This tutorial follows one nanobody (VHH) against the cation tolerance protein CutA, from a member of the Microgenomates group. All structures and binding outcomes here are computed predictions, and nothing was measured. Residues are numbered sequentially along each chain as shown, not by an antibody scheme.

Target, CutA: MKTYPLTLTYITCKDESEAMRIGTELLRRRLCGCINIIPAMTSVYFWPPESDAIEEAHETVLIAKTIPERYPELEQTVLKIHSYDTPCVMAIPVSQVADKYYRWLMKEMEGSHETAG
Starting nanobody, the first reference: QVQLVESGGGLVQAGGSLRLSCAASGRTFSINVMGWFRQAPGKERDIVAAISWSDGRTYYADSVKGRFTISRDNAKNTVYLQMNSLKPEDTAVYYCNALDRPHPLGWSKGSWGQGTQVTVSS

Backbone model:
């Protein structure tokens, strides 16, 4: 079985503006090849701490498509520029991906830094 | 963007009391939760107390329950932490932070200030 080294980076953001700002910075640095922004997401959790009271917030999901070797720098970049003190940033390994899509993504991450700069 | 300034710290004997103040300025109309945190040297910043504007719910860490009281003055955009029966273990720099809604992890990274030092001598 052949496994492509692809990673989805799941990031929750305060709102769509933050997701766009962070996502485009990751693209500009070639830390990912593509982003998806899901502008309507409901986070559900307990608050205050140690409470059984259900709270919810409307947030935005940013997904950045990358590879394992770039994830550490991607994570550090998100931690640095995210508005939250403790942001949700995680890597989800991809077990299978269509070959043509994977090759496109890899080419995008190799991009031309001269055109960015 | 909200700026927060902590004050009221100092040196106090064990068993004594201090009242900390956190004054908010800037875009204060969006503040719906405020929290107090503390950080001893070499340790992480830990939440001590929080208060929700919308429903008045409060939170206190177990280590301070019964000794500390969080309160607010809406007219002054100020939150207070009354600290009674102080112990040497309460020695830390105290910080406040604010949120636009209750959220366990969404404390604003950009709103951390200088803090106010509390030192409790035995």
């Amino acid at each position: 079985m052949k496994t492509y080294p692809l990673t989805l980076t799941y990031i929750t953001c305060k709102d769509e503006s933050e997701a766009m700002r962070i996502g485009t910075e990751l693209l500009r640095r070639r830390l990912c090849g593509c982003i998806n922004i899901i502008p309507a997401m409901t986070s559900v959790y307990f608050w205050p701490p140690e409470s059984d009271a259900i709270e919810e917030a409307h947030e935005t999901v940013l997904i950045a498509k990358t590879i394992p070797e770039r994830y550490p720098e991607l994570e550090q970049t998100v931690l640095k520029i995210h508005s939250y003190d403790t942001p949700c940033v995680m890597a989800i390994p991809v077990s299978q991906v269509a070959d043509k899509y994977y090759r496109w993504l890899m080419k995008e991450m190799e991009g031309s830094h001269e055109t960015a700069g | 963007q909200v700026q927060l300034v902590e004050s009221g710290g100092g040196l106090v004997q064990a068993g004594g009391s201090l009242r900390l103040s956190c004054a908010a300025s800037g875009r204060t109309f969006s503040i719906n939760v405020m929290g107090w945190f503390r950080q001893a040297p070499g340790k992480e910043r830990d939440i001590v107390a929080a208060i929700s504007w919308s429903d008045g719910r409060t939170y206190y860490a177990d280590s301070v329950k019964g000794r500390f009281t969080i309160s607010r003055d809406n007219a002054k955009n100020t939150v207070y932490l009354q600290m009674n029966s102080l112990k040497p273990e309460d020695t830390a720099v105290y910080y406040c932070n604010a949120l636009d809604r209750p959220h366990p992890l969404g404390w604003s990274k950009g709103s951390w200030g200088q803090g106010t030092q509390v030192t409790v001598s035995s």

Computationally, the binder carrying S52R in CDR2 and G106A in CDR3 bound unfavorably compared with the reference. In the reference, the binder's S52 rested against the target's W47, and G106 only grazed the target's Y84. R52 instead formed a salt bridge with the target's E55, while A106 settled against Y84. The binder's R57 kept its own salt bridge with E55 but lost its packing against W47. One possible reason is that a second positive charge at E55 was poor compensation for lost contact with a large aromatic residue. The two mutations were not separated, and the reference stayed as it was.

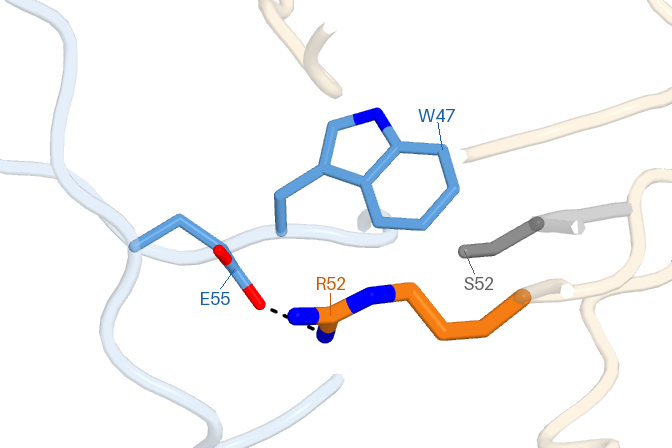
Close-up of S52R, with the old side chain in gray, the new one in orange and the target's W47 and E55 in blue. Here and below, any dashes link polar atoms that lie close in one sampled model; the description keeps to bonds found in a majority of the models.

The complex between the target and the variant with Y59G in CDR2 and P102A and G106A in CDR3 was predicted to bind more tightly than the reference. Y59 had packed against the target's P49 and E50, and G59 made only slight contact with P48 and P49. In its place, the binder's I47 and A50 now reached P49. A102 kept everything P102 had made: a hydrogen bond from its backbone to Y45, and packing on W47 and E55. A106 gained contact with Y84. Removing the bulky tyrosine may have let the neighboring binder residues approach P49, but the gain belongs to the three mutations together. All three were carried forward in the new reference.

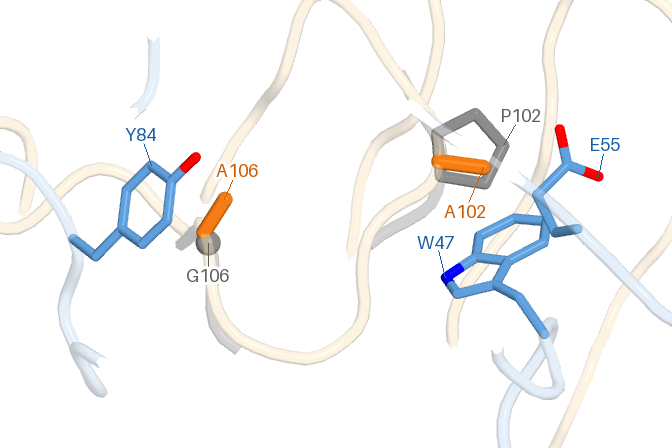
Close-up of P102A and G106A, with the target's W47, E55 and Y84.

The variant with W53L and G56D, both in CDR2, showed improved predicted binding to the target. Neither position had a steady contact with the target before or after the change. The only recorded difference at the interface was a loss: the side chain of the binder's R57 no longer hydrogen-bonded to the backbone of the target's W47. The contacts therefore do not explain this gain, and the two mutations cannot be ranked against each other. Both joined the reference.

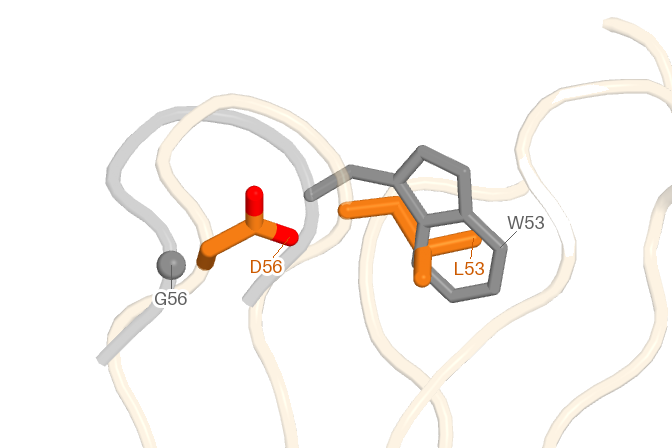
Close-up of W53L and G56D, where no target residue lies close enough to be drawn.

Computationally, the binder carrying S52R in CDR2 and K109Q in CDR3 bound far less favorably than the reference. S52 had sat against W47. K109 had done more: its side chain hydrogen-bonded to the backbone of the target's L79, K80 and H82, and its backbone paired with that of S83. For this variant the model gave no placement reliable enough to read new contacts from. Glutamine is shorter than lysine and carries no charge, so it may have been unable to replace those hydrogen bonds, although S52R changed at the same time. Neither mutation was kept.

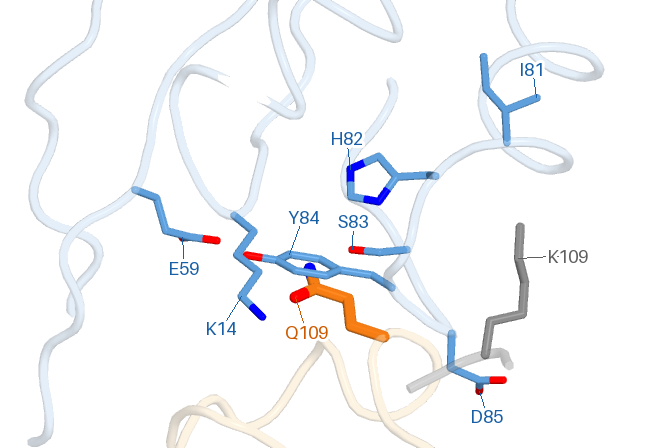
Close-up of K109Q laid onto the earlier design's pose, with the target's K14, E59, I81, H82, S83, Y84 and D85.

The complex between the target and the variant with S52T, D100P and A106L was predicted to bind far less tightly than the reference. S52 had packed against W47 and A106 against Y84, while D100, in CDR3, had no steady contact. The predicted pose was again too uncertain to show what the new residues did. Leucine is much larger than alanine, so crowding beside Y84 is one possible cause, but three mutations came together and none can be singled out. The reference was unchanged.

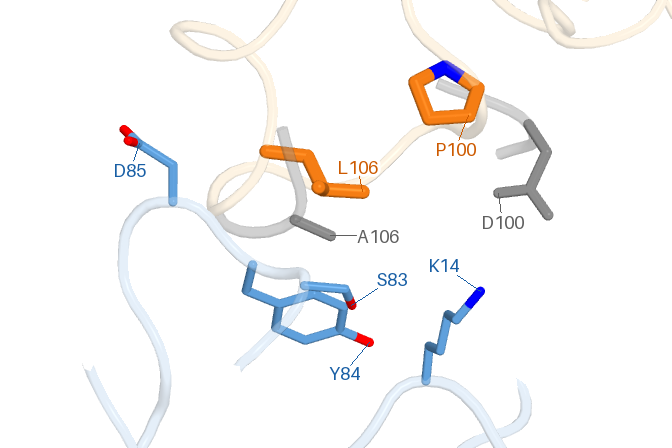
Close-up of A106L and D100P, with the target's K14, S83, Y84 and D85.

The K109Q variant, this time with no other change, showed greatly reduced predicted binding to the target. The residue lost was the same CDR3 lysine, with its side-chain hydrogen bonds to the backbone of L79, K80 and H82 and its backbone pairing with S83. No dependable pose emerged, so the fate of those contacts is unknown. Because the mutation stood alone, the predicted penalty can be assigned to it. The likely reason is that the shorter, neutral glutamine could not do the work of the long, charged lysine. K109 stayed in the reference.

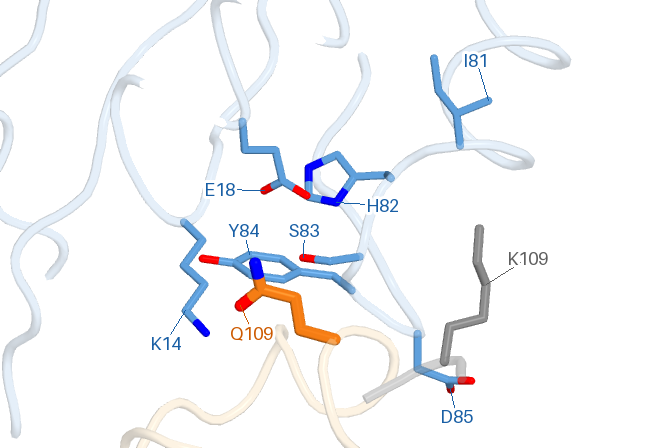
Close-up of K109Q alone, laid onto the earlier design's pose, with the target's K14, E18, I81, H82, S83, Y84 and D85.

Computationally, the binder carrying V33S in CDR1 and L105A in CDR3 bound far less favorably than the reference. V33 had packed against W47. L105 had packed against the target's T86, and its backbone had paired with that residue's. With both changed, the model offered no trustworthy pose. Each mutation removed nonpolar surface, which probably weakened the packing, but the design does not show which loss mattered more. The reference kept V33 and L105.

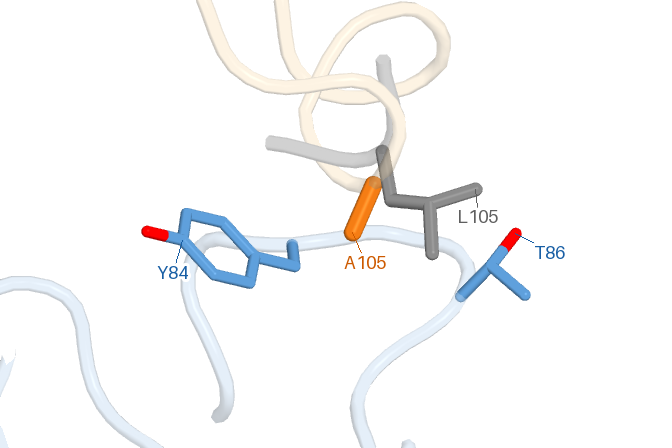
Close-up of L105A, with the target's Y84 and T86.

The complex between the target and the L99A variant was predicted to bind more tightly than the reference. Position 99 lies in CDR3 but had no steady contact with the target, either as leucine or as alanine. The one recorded change was the loss of a hydrogen bond from the side chain of K109 to the backbone of H82. That would not be expected to help, so the contacts leave the improvement unexplained. L99A was carried forward.

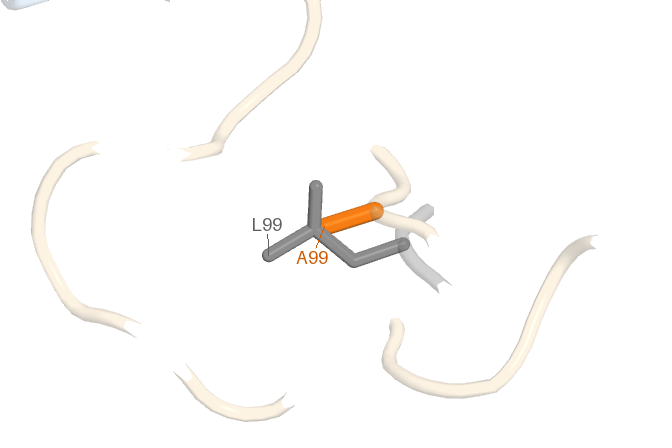
Close-up of L99A, where no target residue lies close enough to be drawn.

The variant with R57Y in CDR2 and A102V in CDR3 showed greatly reduced predicted binding to the target. R57 had packed on W47 and formed a salt bridge with E55. Y57 packed on W47 and P48, but the salt bridge was gone. V102 kept the backbone hydrogen bond to Y45 and the packing on W47 and E55. Elsewhere, the binder's D100 gained a salt bridge with K14, while V33 lost its contact with W47. Leaving E55 without its positively charged partner is a plausible cause, though A102V may have contributed. The reference was retained.

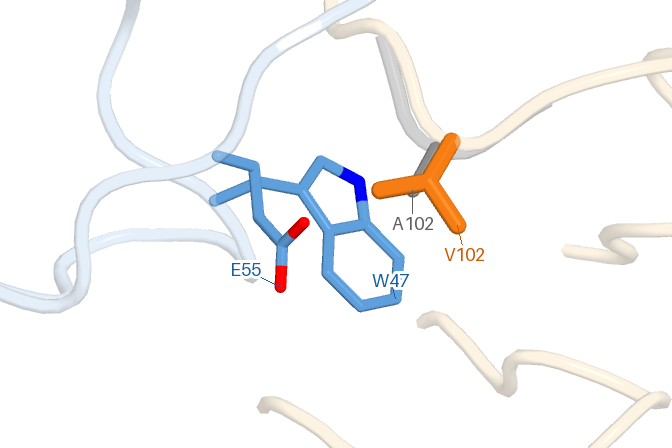
Close-up of A102V, with the target's W47 and E55.

Computationally, the binder carrying S52D, L105F and A106Y bound far less favorably than the reference. D52 only brushed W47, where S52 had packed. F105 still packed on T86 but lost the backbone pairing. Y106 packed on Y84 and E59 and hydrogen-bonded to E59, yet the binder's H103 lost its own hydrogen bond to that same glutamate. The large tyrosine may thus have displaced one good contact while making another. With three mutations together, that remains a guess, and none was kept.

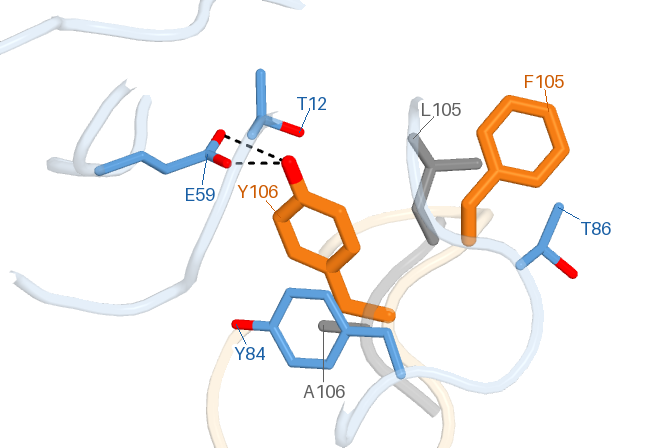
Close-up of L105F and A106Y, with the target's T12, E59, Y84 and T86.

The complex between the target and the K109Q variant, now built on the updated reference, was predicted to bind far less tightly than that reference. Here K109 had used its side chain to hydrogen-bond to the backbone of K80, had packed on K80, and had paired through its backbone with S83. This time a pose could be read. Q109 rested on S83 and Y84, and all the listed K109 hydrogen bonds were missing. R57 also lost its packing on W47. The likely lesson is that contact alone did not make up for the lysine's length and charge. The reference kept K109.

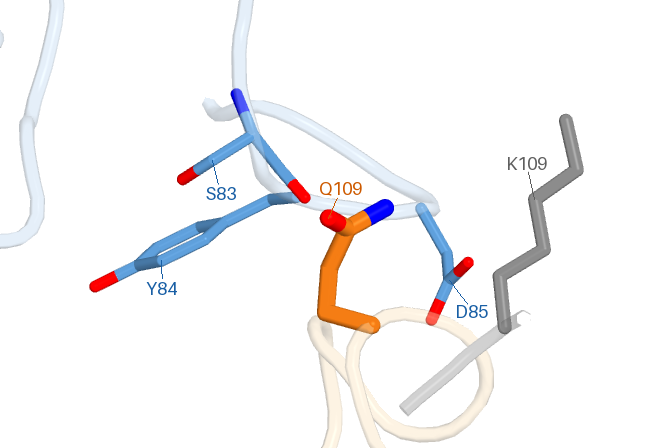
Close-up of K109Q with the old binder laid onto the new pose, and the target's S83, Y84 and D85.

The D100Y variant showed reduced predicted binding to the target. D100 had made only marginal contact with K14, whereas Y100 packed against it. The neighboring R101 moved its packing from K14 to A57, and K109 regained a hydrogen bond to the backbone of H82. The tyrosine thus gained contact but gave up a negative charge near a target lysine, which may be why the exchange did not pay. D100 remained.

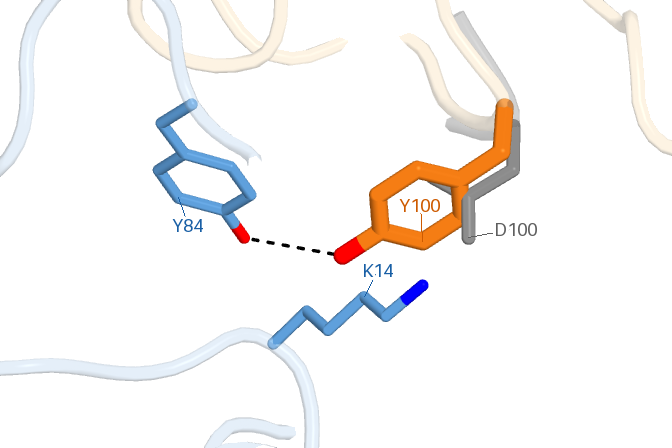
Close-up of D100Y, with the target's K14 and Y84.

Computationally, the binder carrying H103Y in CDR3 bound unfavorably compared with the reference. H103 had packed on Y45 and hydrogen-bonded to E59. Y103 kept both and also packed on S43, E59 and Y84, while P104 reached W47 and L105 reached Y84. On contacts alone this should have looked better, so they do not explain the result. The larger ring may have fitted at some cost that the contacts do not show. H103 stayed.

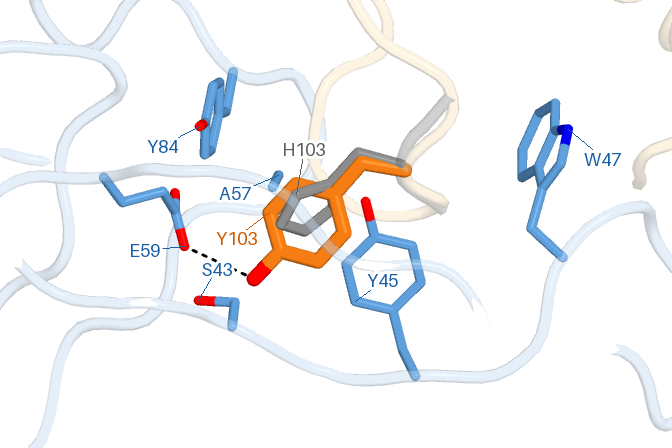
Close-up of H103Y, with the target's S43, Y45, W47, A57, E59 and Y84.

The complex between the target and the A102L variant was predicted to bind less tightly than the reference. L102 kept the backbone hydrogen bond to Y45 and the packing on W47 and E55, and the binder's D62 gained a backbone hydrogen bond to E50. Nothing was visibly lost. Leucine's extra bulk may have been unwelcome where alanine already made the same contacts. The reference kept A102.

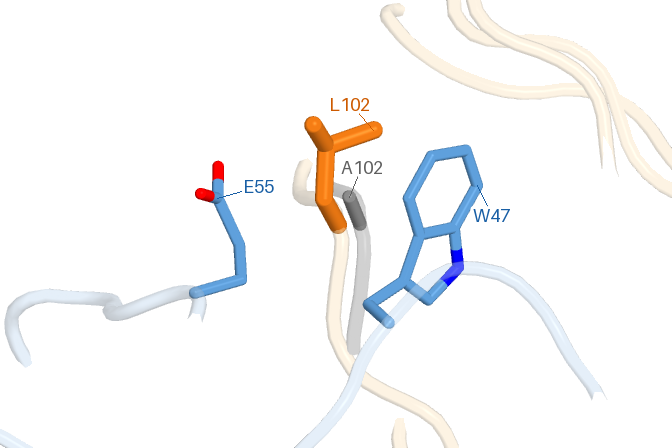
Close-up of A102L, with the target's W47 and E55.

The variant with S52R and D100E showed essentially unchanged predicted binding to the target. R52 kept the packing on W47 and added a salt bridge with E55, and E100 formed a salt bridge with K14. Against this, V33 lost its contact with W47, and A102 lost its contact with E55. The new charge pairs may simply have been offset by the lost packing. With no predicted gain, neither mutation was adopted.

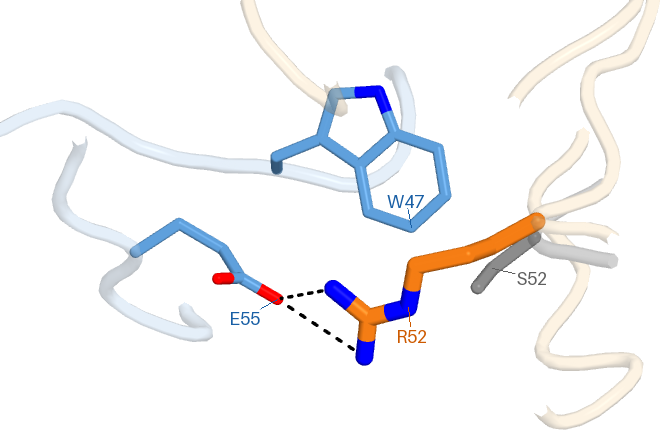
Close-up of S52R, with the target's W47 and E55.

Computationally, the binder carrying G59Y, A102P and L105A bound far less favorably than the reference. Y59 packed on P49, but I47 and A50 both lost their contact with that proline. P102 matched A102's contacts, and A105 kept both the backbone pairing and the packing with T86. H103 lost its hydrogen bond to E59. The bulk of Y59 may have pushed its neighbors off P49, but the three effects were not separated. The reference stood.

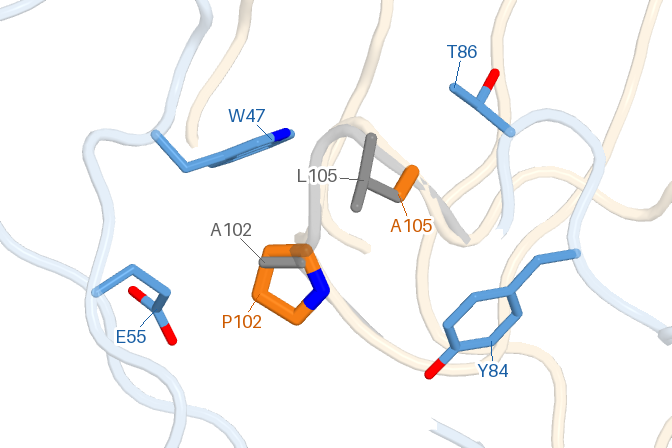
Close-up of A102P and L105A, with the target's W47, E55, Y84 and T86.

The best design was therefore the one carrying W53L, G56D, Y59G, L99A, P102A and G106A. It was predicted to bind far more tightly than the starting nanobody, with moderate confidence in its modelled interface.

Final nanobody: QVQLVESGGGLVQAGGSLRLSCAASGRTFSINVMGWFRQAPGKERDIVAAISLSDDRTGYADSVKGRFTISRDNAKNTVYLQMNSLKPEDTAVYYCNAADRAHPLAWSKGSWGQGTQVTVSS

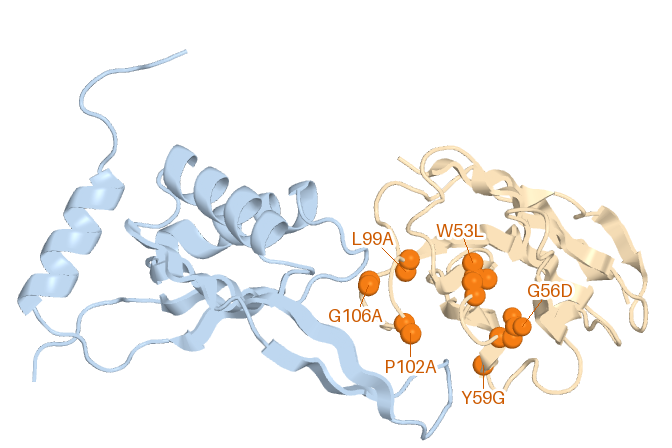
The whole final complex, with the target in pale blue, the binder in pale orange, and the side chains that differ from the start as orange spheres.

Taken together, the predictions favor a binder that keeps a lysine at 109, where its side chain can hydrogen-bond to the target backbone around K80. Glutamine there was strongly disfavored every time, twice as the only change. They also favor a small residue at 102, against W47 and E55: leucine alone was worse, and valine and proline appeared in much weaker combinations. Histidine at 103, serving Y45 and E59, was preferred to tyrosine.

Other lessons are less certain because mutations came together. Arginine at 57 suits the acidic E55, glycine at 59 seems to leave P49 open to I47 and A50, and alanine at 106 fits beside Y84 where larger residues came with heavy losses. Nonpolar V33 and L105, facing W47 and T86, are best kept. At 52, serine sufficed, and arginine brought no predicted gain. Near K14, an acidic residue at 100 looks safer than tyrosine. The gains from W53L with G56D, and from L99A, came away from the target and remain unexplained. The broad caution is that added bulk or extra contacts did not reliably improve predicted binding here.